# Editing an antibody Fv against a MurR/RpiR family regulator

The target is a MurR/RpiR family transcriptional regulator from Hyphomicrobiales.

Target sequence (residues unprefixed): MLIAKRELILPAKLETVARVMFAEPDYVAFENSASIARRCNVSTTTLSRLAPRLGFRSFKEMQNCFRNHILDRKAQRKPS

Starting Fv (heavy chain H:, light chain L:, each numbered sequentially): VH: EVKLLESGPGLVAPSESLSITCTISGFSITSNHVSWIRQPPGKGLEWLGVILYNGKTNFNSLFKSRLSITRDNSKSQVFLEMDSLQTDDTAMYYCAKIRGFRGFDYWGQGTSVTVSS VL: EIVMTQSPKFMSTSIGDRVNITCKATQNVLFFVTWYQQKPGQSPQALIFLAMFRYTGVPARFTGSGSGTDFTLTINNVKSEDLADYFCLQLFSDYATFGSGTKLEIK

The predicted pose of the binder on its target:
Amino acid sequence: MLIAKRELILPAKLETVARVMFAEPDYVAFENSASIARRCNVSTTTLSRLAPRLGFRSFKEMQNCFRNHILDRKAQRKPS
Amino acid sequence: EVKLLESGPGLVAPSESLSITCTISGFSITSNHVSWIRQPPGKGLEWLGVILYNGKTNFNSLFKSRLSITRDNSKSQVFLEMDSLQTDDTAMYYCAKIRGFRGFDYWGQGTSVTVSS
Amino acid sequence: EIVMTQSPKFMSTSIGDRVNITCKATQNVLFFVTWYQQKPGQSPQALIFLAMFRYTGVPARFTGSGSGTDFTLTINNVKSEDLADYFCLQLFSDYATFGSGTKLEIK
Repeated sequence: MLIAKRELILPAKLETVARVMFAEPDYVAFENSASIARRCNVSTTTLSRLAPRLGFRSFKEMQNCFRNHILDRKAQRKPS
Repeated sequence: EVKLLESGPGLVAPSESLSITCTISGFSITSNHVSWIRQPPGKGLEWLGVILYNGKTNFNSLFKSRLSITRDNSKSQVFLEMDSLQTDDTAMYYCAKIRGFRGFDYWGQGTSVTVSS
Repeated sequence: EIVMTQSPKFMSTSIGDRVNITCKATQNVLFFVTWYQQKPGQSPQALIFLAMFRYTGVPARFTGSGSGTDFTLTINNVKSEDLADYFCLQLFSDYATFGSGTKLEIK
């Protein structure tokens, strides 16, 4: 169920990264993994482990979901 | 192809025990979590508990004293046992696969259990 | 324990309408909320995960929003096939909690 809370690896770091992702989705969508990891004060290894814990197949799939979400928001601003 | 199939007794007398089997194909129960959910007729979904990939369990506190979740890895089966059934335990019972924080991504079709004298 | 309270319990709407279904958590669950659709006679099917992302195959007219304690599922341009019960689910804690449910009917 709550695999992140039961793993020994870094529930606090997962929450930190999640808060940045929620507050700055554009940054997550369009920046590379090294920049995102630095913004969140975590290693790139920690960042790459985040995606499976959140239910994505990979970091790339996660990033694409954020990109598509942002593009969907921008399309909703345009006259149909 | 991921499939989950519930098999249960259909009818149970009050105060008796319920035993339901979830038969699984398309994923490993030693690498994934499996949860039990029920739905009384015309009502909402009620999470019962989970068995994790490593065999550890967690239960809804309202049912913890009457629930047991176990598995047989060689048969790819997960079992729900519930004691001391009453008429308000009448429901559709589901097993479901969990994919992290994405949630329950695959559900069985459910098995109906009626508790009646 | 975390309780998820949905509103409305029941909503009757017309094809083409915009519908909002809300879910309130008794504690901060960040964005760990999943929305489900259950059509009559069927098992639930997931719509939205992590409060905002559509599952594969879910139409774009379904959108999710919110964080913390307040979450909304929005159905734009309601269609006849949207007749269903809708449930939120919190996944923040080491137990799961479903919302109370919303029955959507189409006039």

Every structure and every effect on binding described here comes from computation, not experiment.

## H:R99->P, H:F104->Y, L:F92->I

Problem: What follows from proline and tyrosine in CDR-H3, plus isoleucine in CDR-L3?

Solution: The variant underperforms in silico. H:R99 lies near the like-charged R57, while H:F104 and L:F92 have no stable partners. Proline removes that charge but may distort the loop. The variant cannot be placed reliably, leaving the cause open.

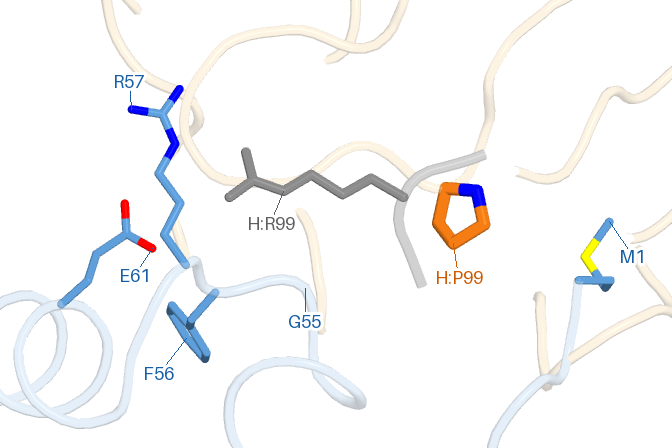
H:R99->P is overlaid on the parent pose near G55, R57 and E61, with the old side chain gray, the new orange and target residues blue. Here and below, any dashes link polar atoms that lie close in one sampled model; the description keeps to bonds found in a majority of the models.

## L:L30->Y, L:F53->Y

Problem: How do tyrosines fare in CDR-L1 and CDR-L2?

Solution: The pair is computed to be unfavorable. In the parent sequence, L:L30 rests against E15 and R19, and L:F53 nestles among F56, C65, F66 and H69. A hydroxyl may suit that largely nonpolar patch poorly, though the variant's placement is uncertain.

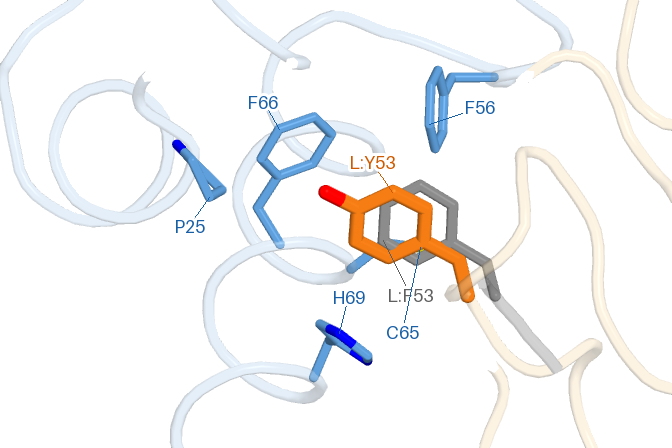
L:F53->Y is shown with F56, C65, F66 and H69.

## L:L50->I, L:F53->Y, L:D94->S

Problem: What happens when isoleucine and tyrosine enter CDR-L2, and serine enters CDR-L3?

Solution: This combination underperforms in silico. L:L50 originally lies against L54 and F56, while L:D94 only grazes M1. Altered branching beside the new hydroxyl could disturb packing around F56, but no dependable pose confirms this.

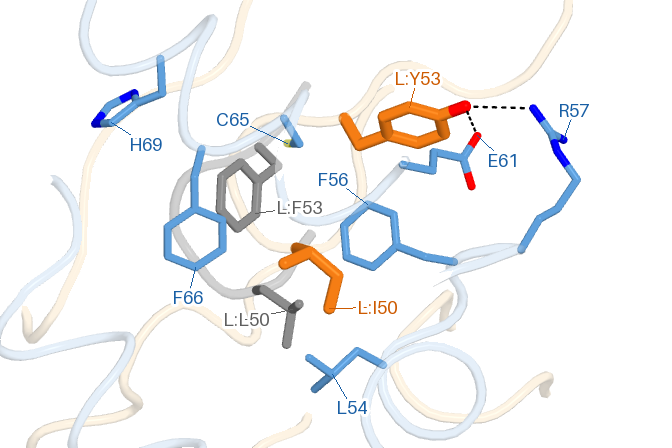
L:F53->Y and L:L50->I appear with L54, F56, C65, F66 and H69.

## H:F101->I, L:S93->W

Problem: What is the effect of trading a CDR-H3 ring for isoleucine while adding tryptophan to CDR-L3?

Solution: The trade is computed to be unfavorable. H:F101 leans on R53 and L54, whereas L:S93 makes no lasting contact. Either the lost ring or the added bulk could matter, and the new contacts are unresolved.

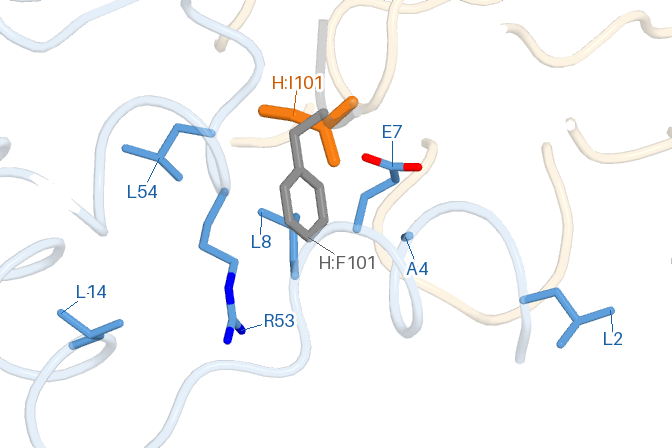
H:F101->I is shown near L8, R53 and L54.

## L:M52->S, L:F53->K, L:S93->F

Problem: How does the Fv respond to serine and lysine in CDR-L2, with phenylalanine in CDR-L3?

Solution: It underperforms in silico. L:M52 covers F22 and H69, beside the patch L:F53 occupies. Small or charged replacements plausibly give up nonpolar packing there, although the modelled arrangement is too uncertain to tell.

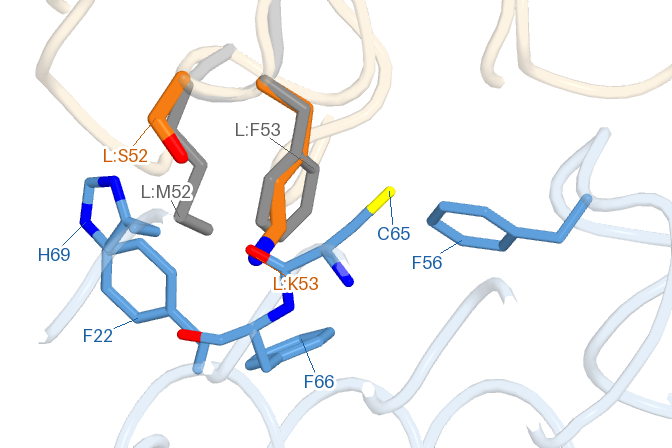
L:F53->K and L:M52->S are overlaid on the parent pose beside F22, F56, F66 and H69.

## H:R102->T, L:L30->E, L:F53->N

Problem: What comes of threonine in CDR-H3, glutamate in CDR-L1 and asparagine in CDR-L2?

Solution: The set is computed to be unfavorable, with no trustworthy pose. H:R102 normally hydrogen-bonds to the G55 backbone and forms a salt bridge with E61, which threonine cannot do. L:E30 might also repel E15, and L:N53 lacks a ring for the aromatic patch.

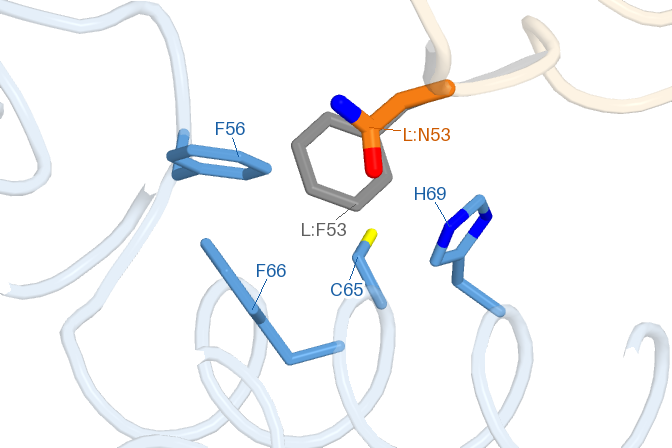
L:F53->N is overlaid on the parent pose among F56, C65, F66 and H69.

## H:L52->R, L:F53->Q

Problem: How do arginine in CDR-H2 and glutamine in CDR-L2 compare with the parent sequence?

Solution: They underperform in silico. H:L52 has no consistent target contact to lose, so suspicion falls on the polar amide replacing L:F53 beside F56 and F66. With the docking unresolved, arginine may share the blame.

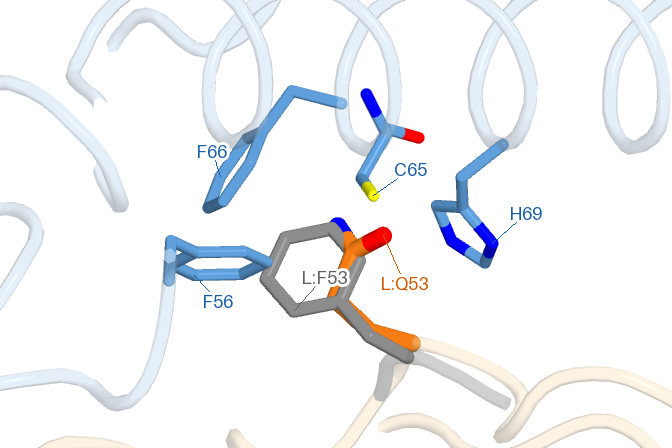
L:F53->Q appears with F56, C65, F66 and H69.

## H:N58->Q, L:F31->W, L:F53->I

Problem: What about glutamine in CDR-H2, tryptophan in CDR-L1 and isoleucine in CDR-L2?

Solution: These edits are computed to be unfavorable, and their contacts cannot be assigned. H:N58 has no regular partner, but L:F31 sits against A18 and F22, where tryptophan may be too large. L:I53 stays hydrophobic yet may fill its site less well than a ring.

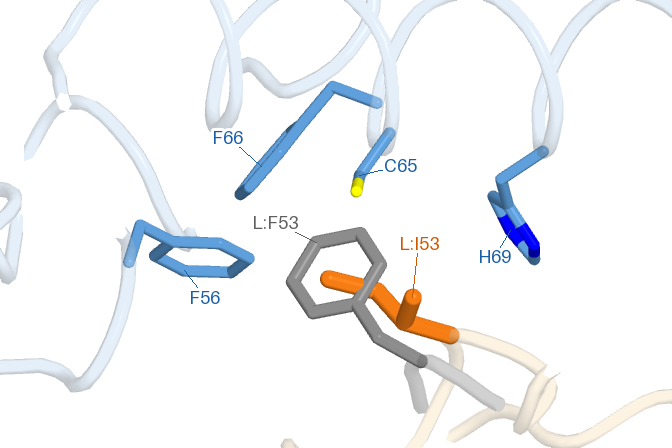
L:F53->I is shown among F56, C65, F66 and H69.

## H:L52->T, H:G100->Q

Problem: What happens with threonine in CDR-H2 and glutamine replacing a CDR-H3 glycine?

Solution: The variant outperforms in silico by a wide margin and becomes the parent sequence. H:G100 only brushes R53, whereas H:Q100 lies against R53 and G55. H:T52 meets E7 and L8, where leucine had no stable contact. The pose shifts, bringing H:V50 onto L8, H:K56 onto A4 and H:F101 onto I9. Engaging the target's N-terminal loop probably helps, though neither edit is isolated.

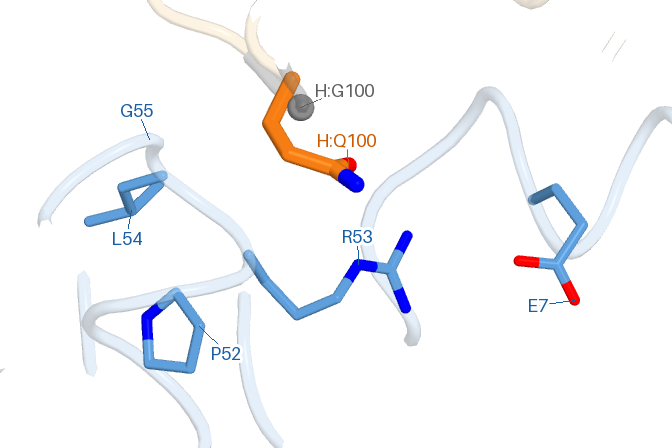
H:G100->Q is shown with E7, R53, L54 and G55.

## L:L50->K, L:D94->Q

Problem: How do lysine in CDR-L2 and glutamine in CDR-L3 affect this parent sequence?

Solution: They are computed to be strongly unfavorable, leaving no credible pose. In the parent, L:L50 fits among F22, L54 and F56, and L:D94 touches K5 and L8. Burying a charge in that hydrophobic cluster is a likely cost.

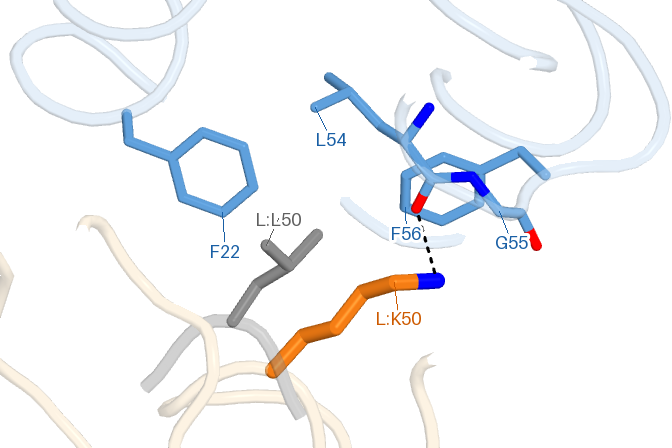
L:L50->K appears among F22, L54 and F56.

## H:R99->E, L:D94->R

Problem: What results from reversing a charge in each of CDR-H3 and CDR-L3?

Solution: The double reversal underperforms in silico. Glutamate might seem suited to the nearby R57, but H:E99 merely grazes G55, losing the arginine's hydrogen bond to that backbone. L:R94 leaves K5 and L8, perhaps repelled by the lysine. H:V50 and H:T52 also release L8. H:Y53 moves from E7 to R6 and L:N76 hydrogen-bonds to Q76, apparently without compensating.

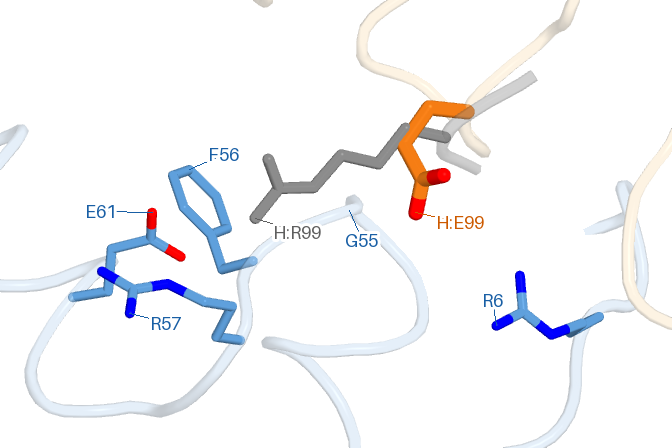
H:R99->E is shown near G55, R57 and E61.

## H:N58->M, H:F101->D

Problem: How does methionine in CDR-H2 fare alongside aspartate in CDR-H3?

Solution: This pairing is computed to be unfavorable. H:F101 contacts I9, L10, R53 and L54, whereas H:D101 only skims M1, L2 and R53. A short acid seems ill suited to that mostly nonpolar surface. Position H:58 swaps a faint touch on L8 for one on L2. As the pose shifts, H:H33 gains I3, but packing on L8 and A4 is lost.

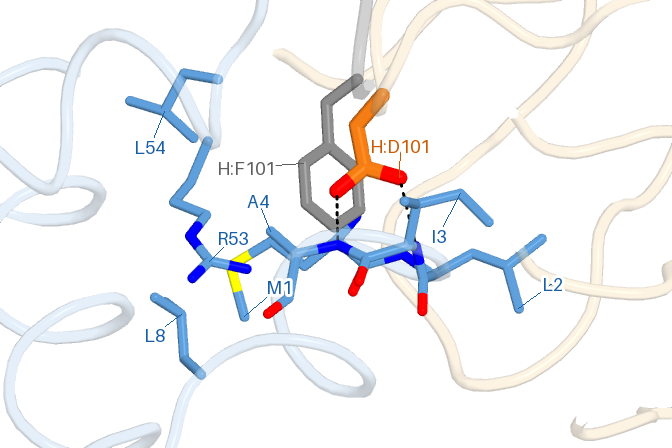
H:F101->D appears with M1, L2, R53 and L54.

## H:N54->K, L:R54->H, L:L91->Y

Problem: What do lysine in CDR-H2, histidine in CDR-L2 and tyrosine in CDR-L3 do together?

Solution: In silico, they underperform by a large margin. L:H54 still touches D72, but the salt bridge is gone, a plausible cost. H:K54 grazes I3 and loses asparagine's light touch on E7. L:Y91 presses more closely on L8 than leucine did, while H:V50 and H:T52 lose L8 and H:K56 loses A4.

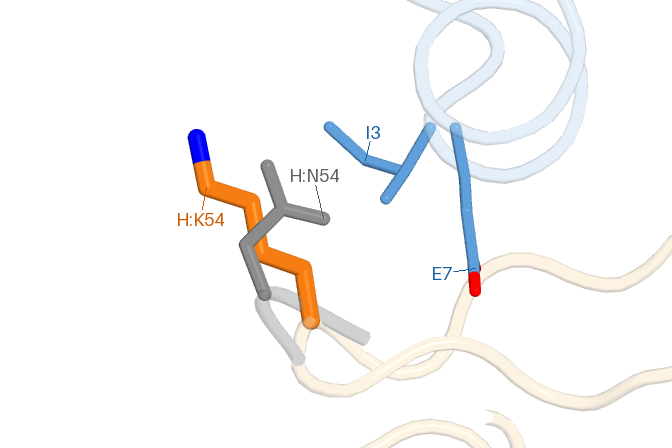
H:N54->K is shown beside I3 and E7.

## H:N32->Y, H:F101->K, L:F92->Y

Problem: What is the effect of tyrosines in CDR-H1 and CDR-L3, with lysine in CDR-H3?

Solution: The trio is computed to be favorable and is carried forward. H:K101 gives up the ring's packing on I9, L10 and R53, but keeps L54 and hydrogen-bonds to the L8 backbone. L:Y92 turns a glancing contact with E15 into packing and a hydrogen bond. H:Y32, like the asparagine, has no stable partner.

H:H33 takes over L8 from H:V50 and H:T52, H:R102 gains F56, and H:Y53 loses E7. The new hydrogen bonds may explain the gain, but the credit cannot be divided.

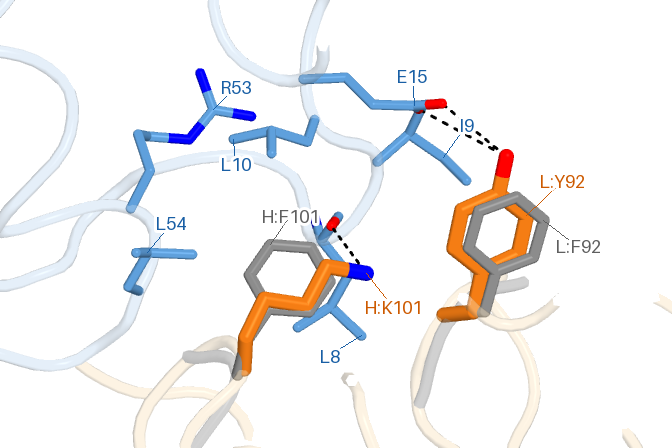
H:F101->K and L:F92->Y appear with L8, E15 and L54.

## H:Y53->F, H:R102->M, L:F31->M

Problem: What follows from phenylalanine in CDR-H2 and methionines in CDR-H3 and CDR-L1?

Solution: The variant outperforms in silico and becomes the parent sequence. H:M102 surrenders the E61 salt bridge and the G55 hydrogen bond, but lies along L54, G55 and F56 and forms a backbone-to-backbone hydrogen bond with L54. H:F53 adds E7 to its contacts with K5 and R6, and L:M31 retains A18 and F22.

Elsewhere, H:S31 pairs backbones with K5, H:Y32 reaches A4 and H:R99 reaches I3. The closer overall fit seems to outweigh the lost interactions.

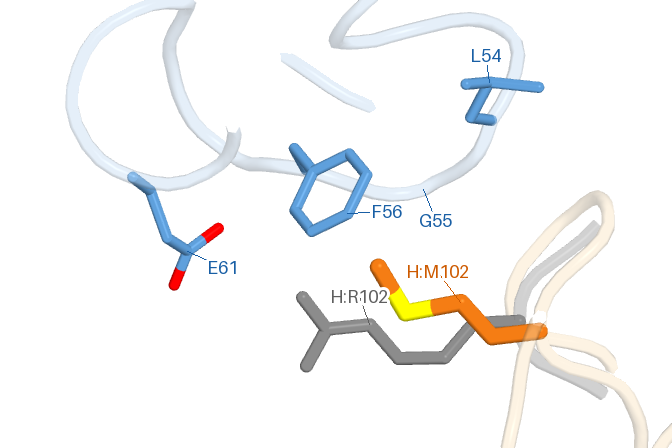
H:R102->M is shown with L54, G55, F56 and E61.

## H:F53->Y, L:F53->D

Problem: What happens when tyrosine returns to CDR-H2 and aspartate enters CDR-L2?

Solution: The result is computed to be strongly unfavorable, and no reliable pose emerges. H:Y53 was tolerated in earlier parents, so the likelier cause is a carboxylate replacing the L:F53 ring amid F22, F56, C65, F66 and H69.

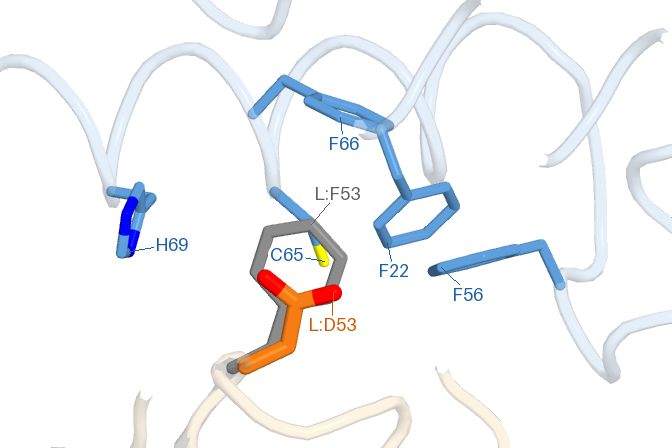
L:F53->D is overlaid on the parent pose among F22, F56, C65, F66 and H69.

## The resulting design

The best design carries H:N32->Y, H:L52->T, H:Y53->F, H:G100->Q, H:F101->K, H:R102->M, L:F31->M and L:F92->Y. It far outperforms the starting Fv in silico, with a confidently predicted interface.

Final sequences: VH: EVKLLESGPGLVAPSESLSITCTISGFSITSYHVSWIRQPPGKGLEWLGVITFNGKTNFNSLFKSRLSITRDNSKSQVFLEMDSLQTDDTAMYYCAKIRQKMGFDYWGQGTSVTVSS VL: EIVMTQSPKFMSTSIGDRVNITCKATQNVLMFVTWYQQKPGQSPQALIFLAMFRYTGVPARFTGSGSGTDFTLTINNVKSEDLADYFCLQLYSDYATFGSGTKLEIK

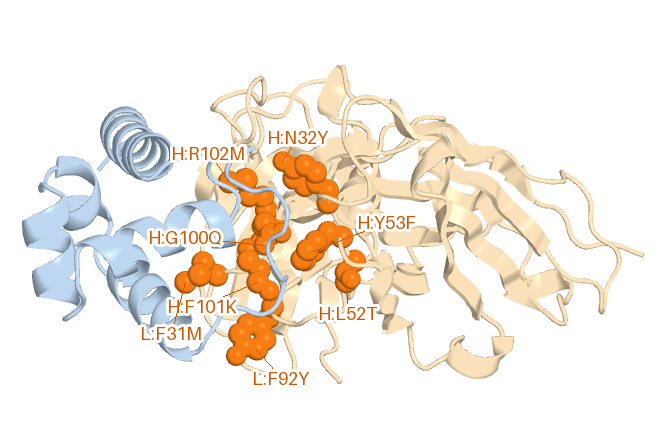
The final complex shows the target in pale blue, the binder in pale orange and side chains that differ from the start as orange spheres.

## What this target wants from a binder

The predictions favor nonpolar side chains over F22, L54, F56, C65, F66 and H69, supplied by L:M31, L:F32, L:F49, L:L50, L:M52, L:F53 and H:M102. Every variant replacing L:F53 underperforms in silico, although each also carries other edits.

They also favor hydrogen bonds to the target's loop backbones: H:S31 to K5, H:H33 to R6, H:Q100 to E7 and R53, H:K101 to L8 and L54, and H:R99 to G55. Long polar side chains suit H:99 through H:101, while rings at H:32 and H:53 cover the N-terminal loop. The target's acids are met by H:R99 at E61, L:R54 at D72 and L:Y92 at E15.

The predictions argue against charged or polar groups in the hydrophobic CDR-L2 cluster, acids at H:99 or H:101, and giving up the D72 salt bridge.